# Side chains at the interface of a minibinder and a DUF433 protein

The target was a bacterial DUF433 domain-containing protein.

Target sequence: MQVADYFNFLAADDIRIKGTRIGIESVLYEYIHRSQTPEAIAERFHTVTLEQVYATILYYLQNREKVGTYLEDYLEYCRKAREEYEKNPPPGVIRLRKILAERRKVSDNPHTDIPKSSSTSTTSSPSKNEQE

Starting minibinder: SEEERRRERRHKVFMFRPGMELARAAGLDELESAFIDAMDATDGSIEAIRRVHARLVEALIRRLQ

Computed backbone of the complex, before any changes:
Amino acid sequence: MQVADYFNFLAADDIRIKGTRIGIESVLYEYIHRSQTPEAIAERFHTVTLEQVYATILYYLQNREKVGTYLEDYLEYCRKAREEYEKNPPPGVIRLRKILAERRKVSDNPHTDIPKSSSTSTTSSPSKNEQE
Amino acid sequence: SEEERRRERRHKVFMFRPGMELARAAGLDELESAFIDAMDATDGSIEAIRRVHARLVEALIRRLQ
Repeated sequence: MQVADYFNFLAADDIRIKGTRIGIESVLYEYIHRSQTPEAIAERFHTVTLEQVYATILYYLQNREKVGTYLEDYLEYCRKAREEYEKNPPPGVIRLRKILAERRKVSDNPHTDIPKSSSTSTTSSPSKNEQE
Repeated sequence: SEEERRRERRHKVFMFRPGMELARAAGLDELESAFIDAMDATDGSIEAIRRVHARLVEALIRRLQ
């Protein structure tokens, strides 16, 4: 069984894990940009197995340029979608942001921020590795 | 169409990720999983995606009050 057999290649920009609607970009974003372990990813993505997560990572490592371009294209889509989304955010999101701002004033707890569509600025390398 | 399916899938990931990350930061594991499951399960139209997203945002609001 080759690693490519774990995926449905629907188009150059649409590679999904077999048996799911989850694209490889979701797993790889968690692994690369959110530093999540394969085990944590598999636990959170209920339709994706640990074997499938590792297969996705292996596919990335074996095809860095192709998959890197796939991810860059996806992240560019997210940047553009964010710009349009922020022009008229859903009312529930507006209410949620108000609730979080009020909780932060009371608790002074900065880790509960919602980024406005986190897709673009979180794809940069961590800005500092010296935070020890 | 295939083009529409691709656009739809990208839009789901974009729409549900911020709520997923907020639920994670707030320690609301079941809601984090619900946002992730929505990326897999939600039917294809942008309107359907927005309806599911609105329900999950309301659930998140209830948990944070």

Every structure here was computed, and every binding outcome was inferred from those predictions, never measured.

## The second and third helices

Round 1 put serine in place of binder Asp40, and predicted affinity fell far below that of the starting design, the first reference. From the second helix, aspartate had hydrogen-bonded to the target's Thr47 and Arg21 backbone and rested against its Ile22. Serine only grazed the target, probably being too short for this site.

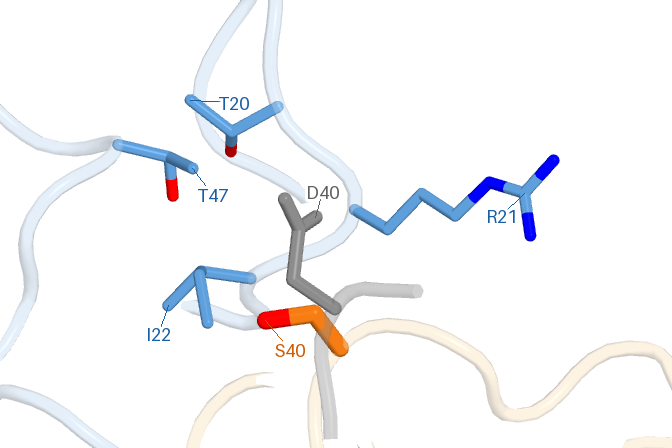
Serine (orange) in place of binder Asp40 (gray), with target Arg21, Ile22 and Thr47 in blue. In every panel, a dashed line is a polar contact in that particular model; some don't hold up in repeat predictions, and the text doesn't count them.

In round 2, lysine in place of binder Leu64, on the third helix, was predicted to destabilize the complex. The backbone hydrogen bond to target Arg103 survived, but the side chain now lay against target Leu96 and Leu100, plausibly poor neighbors for a charge.

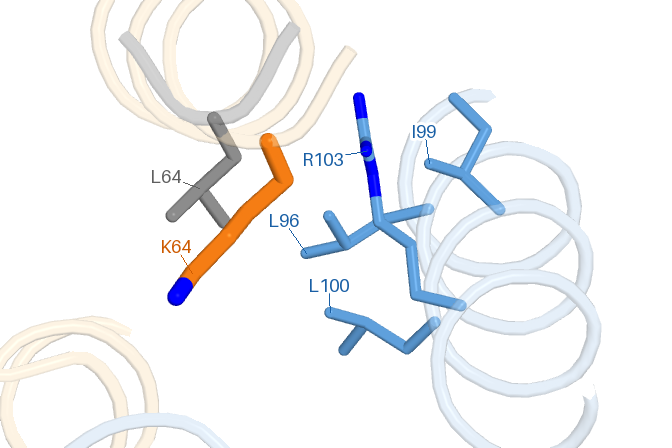
Lysine in place of Leu64, near target Leu96, Leu100 and Arg103.

Glutamine in place of binder Ile36 made the round 3 design much less likely to bind, by the model. Isoleucine had leaned on target Arg44 and Phe45. Glutamine kept only Phe45, and binder Asp40 lost its hydrogen bonds, suggesting that nonpolar packing here steadied the second helix.

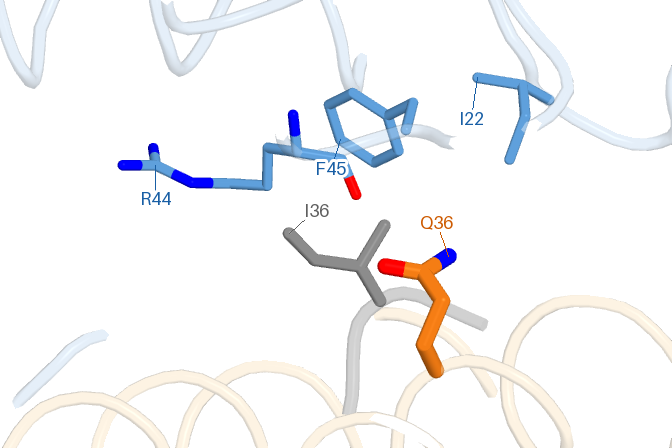
Glutamine in place of Ile36, near target Ile22, Arg44 and Phe45.

## The middle of the first helix

With leucine in place of binder Phe16 in round 4, predicted affinity rose, and this design became the reference. Neither side chain made lasting contact with the target, so the contacts did not explain the gain.

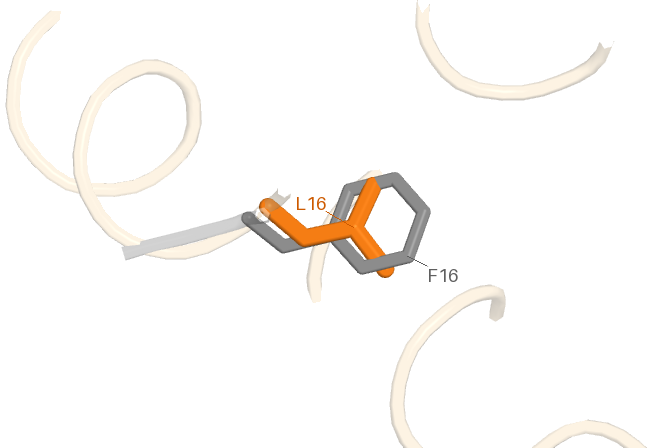
Leucine in place of Phe16, with no target residue close enough to draw.

Round 5 added leucine in place of binder Pro18, which was predicted to stabilize the complex and was carried forward. Proline had only brushed target Arg82, whereas leucine settled against target Tyr85. That packing may have helped, as may removing a proline from a helix.

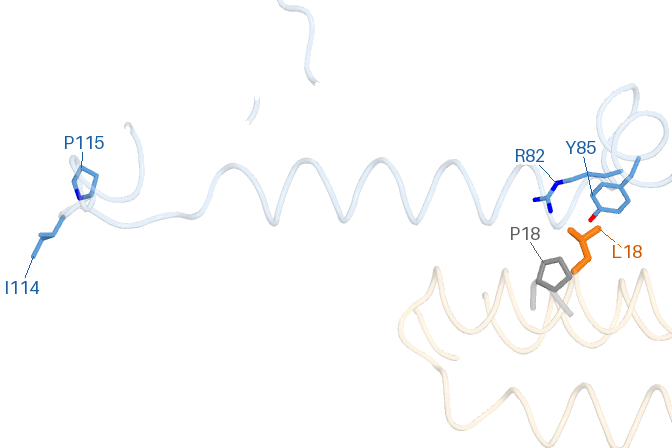
Leucine in place of Pro18, near target Arg82 and Tyr85.

Tryptophan in place of binder Lys12, in round 6, was expected to give a weaker binder and was dropped. It removed a positive charge beside target Arg21, but the ring found no steady partner. Binder Ser33 also lost its hydrogen bond to target His46, a possible contributor.

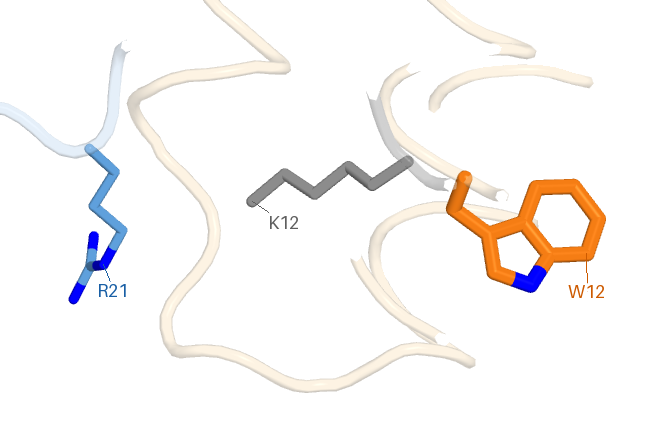
Tryptophan in place of Lys12, near target Arg21.

## Packing sites across the helices

In round 7, valine in place of binder Leu64 left predicted affinity about level, and leucine stayed. Valine gave up packing against target Ile99 and Arg103 but retained the backbone hydrogen bond to Arg103. Unlike lysine, a smaller nonpolar residue seemed acceptable.

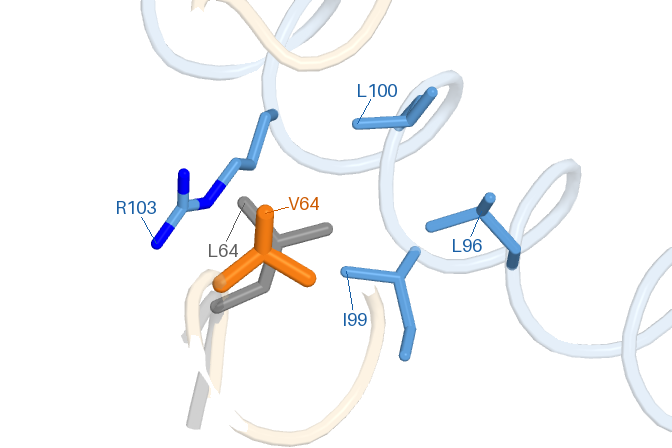
Valine in place of Leu64, near target Ile99 and Arg103.

Round 8 tried methionine in place of binder Arg17; the design was about as likely to bind, by the model, and was not kept. Both side chains lay against target Tyr29 and Cys78, suggesting that length mattered more than charge.

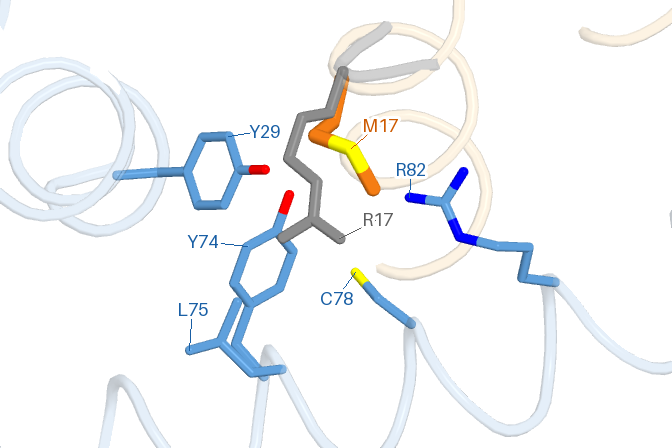
Methionine in place of Arg17, near target Tyr29 and Cys78.

Predicted affinity fell in round 9, with aspartate in place of binder Ile36. Packing against target Arg44 and Phe45 gave way to glancing contacts, and binder Ser33 and Asp37 lost hydrogen bonds. Again a polar group seemed a poor replacement for isoleucine.

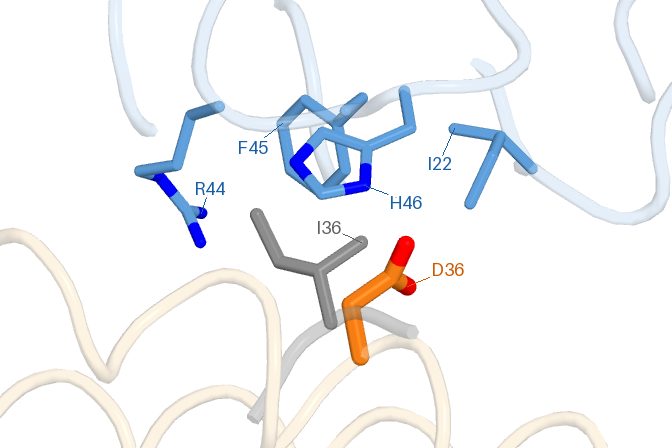
Aspartate in place of Ile36, near target Arg44, Phe45 and His46.

Round 10 combined methionine in place of binder Arg17 with proline in place of Leu18, and was predicted to destabilize the complex greatly. The binder shifted, and position 17 lost its packing with target Tyr29 and Cys78, although proline met target Arg82 and Tyr85. Since methionine alone had been neutral, the restored proline was the likelier cause, perhaps through helix distortion.

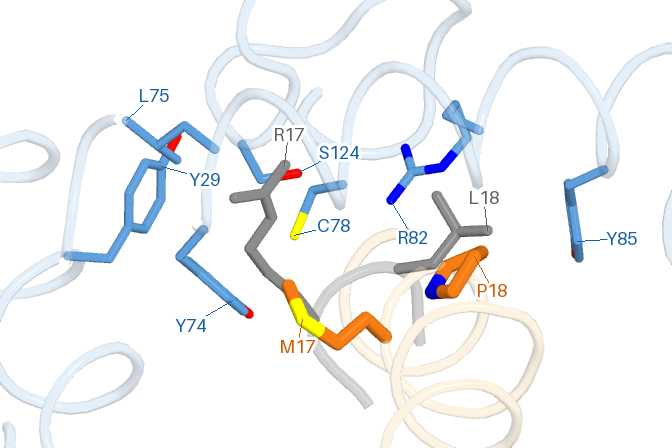
Methionine and proline in place of Arg17 and Leu18, near target Tyr29, Arg82 and Tyr85.

In round 11, histidine in place of binder Arg24 made little difference to predicted affinity, so the reference stood. Arginine had pressed against the similarly charged target Arg34, which histidine scarcely reached. Lost packing and relieved repulsion may have cancelled out.

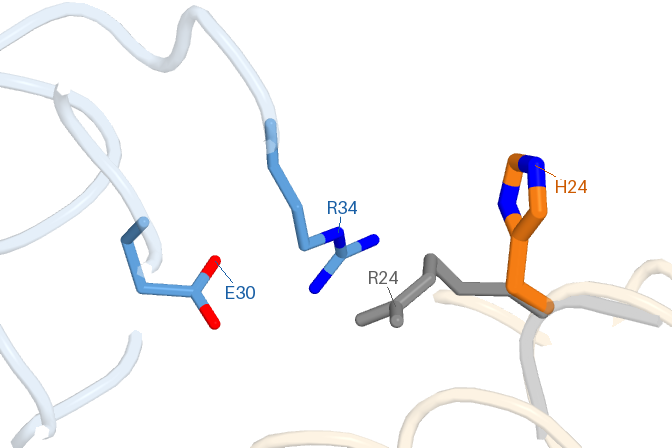
Histidine in place of Arg24, near target Glu30 and Arg34.

## The target's Arg21 loop and nearby acidic residues

Round 12 paired tryptophan in place of binder Lys12 with serine in place of Asp37. Predicted affinity rose, and both entered the reference. Where lysine had faced a like charge, the ring now lay against target Arg21 and Ile22, while serine gave up aspartate's hydrogen bond to target His46. Tryptophan alone had been unfavorable and serine was never tried alone, so the gain could have come from serine or from the pairing.

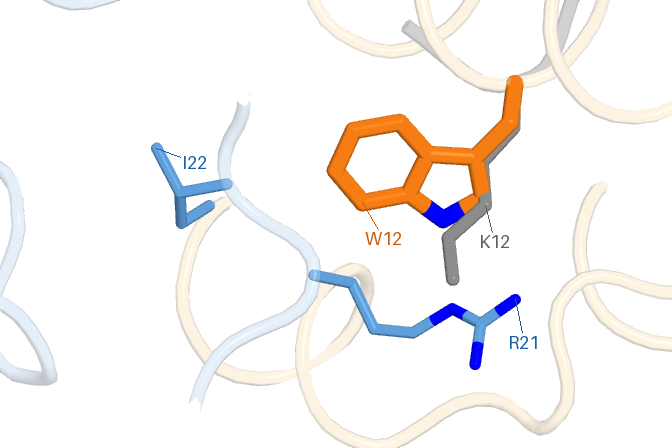
Tryptophan in place of Lys12, near target Arg21 and Ile22.

With leucine in place of binder Asp40, the round 13 design was expected to bind about equally well, and aspartate was retained. Leucine lost the hydrogen bond to target Thr47 but nestled against target Ile22 and His46, its backbone bonding to target Arg21. Taken with round 1, this suggested that filling the site mattered more than charge.

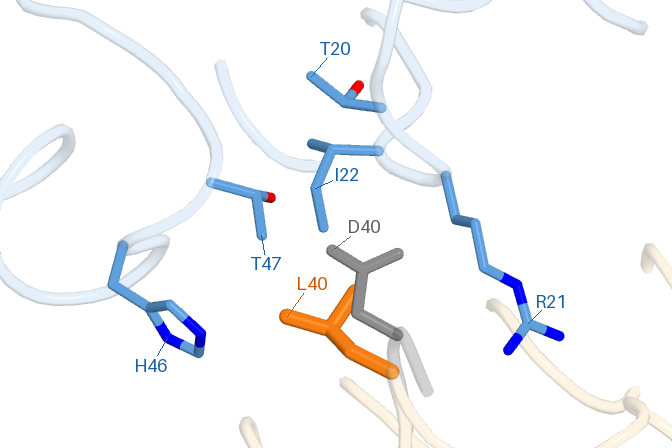
Leucine in place of Asp40, near target Arg21, Ile22, His46 and Thr47.

Aspartate in place of binder Arg10, in round 14, made binding far less likely, by the model. Arginine had formed a salt bridge with target Asp13 and rested on target Tyr77. The variant could not be placed reliably, so its contacts were unknown, but repulsion from Asp13 was a plausible cause.

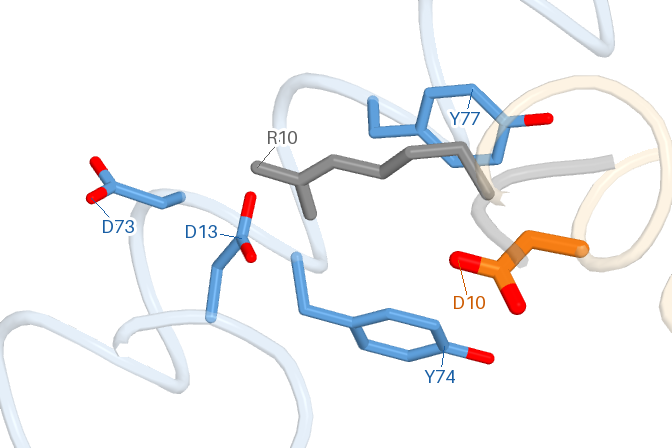
Aspartate in place of Arg10, with target Asp13, Asp73 and Tyr77.

Round 15 put tyrosine in place of binder Gly44, and predicted affinity fell steeply. Glycine had hardly reached the target; tyrosine hydrogen-bonded to target Arg16 and leaned on target Arg21. However, binder Asp40 lost packing and binder Asp43 lost its backbone bond to Arg21. The binder's loop may have needed glycine's small size or flexibility.

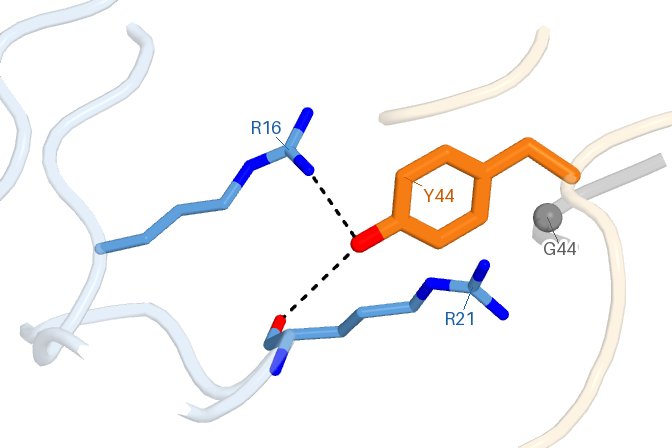
Tyrosine in place of Gly44, near target Arg16 and Arg21.

In round 16, valine in place of binder Arg5 was predicted to destabilize the complex severely. The salt bridge to target Asp14 vanished and valine found no lasting partner. The binder shifted and its Arg9 also lost Asp14, suggesting that Arg5 had helped anchor this end of the helix.

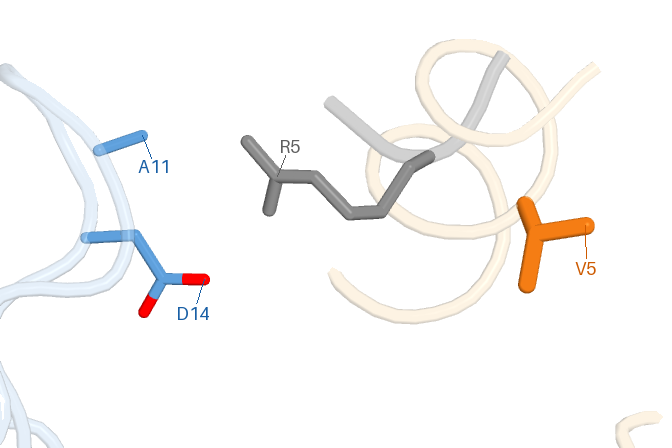
Valine in place of Arg5, with target Ala11 and Asp14.

Leucine in place of binder Arg9 and glutamine in place of Arg24, together in round 17, were expected to give a much weaker binder. Position 9 lost salt bridges to target Asp14 and Glu25, position 24 lost one to target Glu30, and the binder moved. The earlier tolerance of histidine at 24 pointed toward position 9, although neither substitution was isolated.

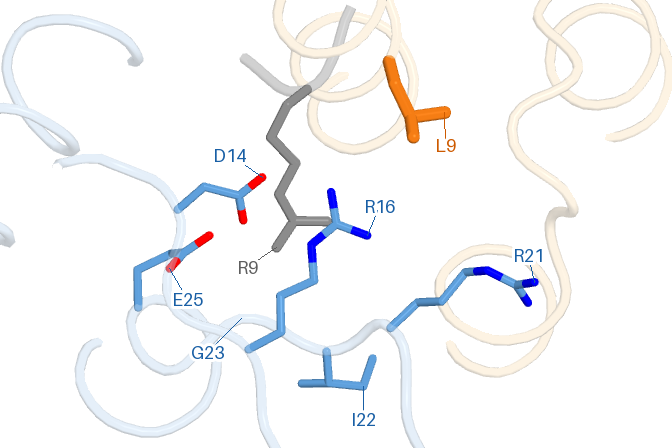
Leucine in place of Arg9, with target Asp14, Arg21 and Glu25.

Round 18 brought glutamine in place of binder Arg9 and leucine in place of Gln65, and predicted affinity fell sharply. Leucine turned a faint contact with target Ile99 into packing, but glutamine lacked arginine's salt bridges, and binder Trp12 lost its hold on target Arg21 and Ile22. Losing Arg9 was again the likely, unproven cause.

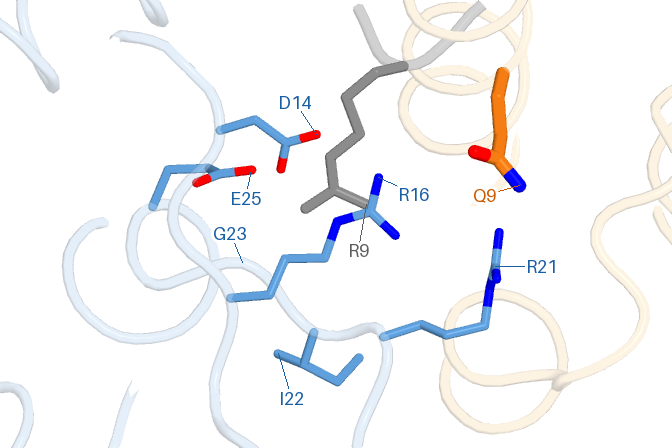
Glutamine in place of Arg9, with target Asp14, Arg16, Arg21 and Glu25.

## The whole interface

The best design was the reference from round 12, carrying Trp12, Leu16, Leu18 and Ser37. Its interface was confidently modelled, and its predicted affinity was far above that of the start.

Final sequence: SEEERRRERRHWVFMLRLGMELARAAGLDELESAFISAMDATDGSIEAIRRVHARLVEALIRRLQ

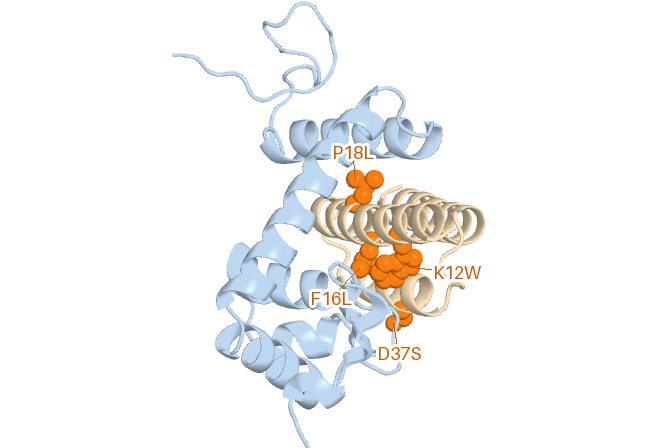
The final complex, with the target pale blue, the binder pale orange and the substituted side chains as orange spheres.

The predictions favored arginines at binder positions 5, 9 and 10, facing the target's acidic Asp13, Asp14 and Glu25. They also favored nonpolar packing, with binder Leu18 against target Tyr85 and binder Ile36 against target Arg44 and Phe45. Binder Phe14, never varied, covered the target helix around Cys78, while binder Val57, Leu60 and Ile61 gathered around target Leu96.

Elsewhere on the binder, the predictions preferred leucine to phenylalanine at 16, and tryptophan at 12 only alongside Ser37. They accepted aspartate or leucine at 40, arginine or methionine at 17, arginine or histidine at 24, and leucine or valine at 64. They argued against removing the three anchoring arginines, and against proline at 18, polar residues at 36, a side chain as short as serine at 40, a bulky one at 44 and lysine at 64.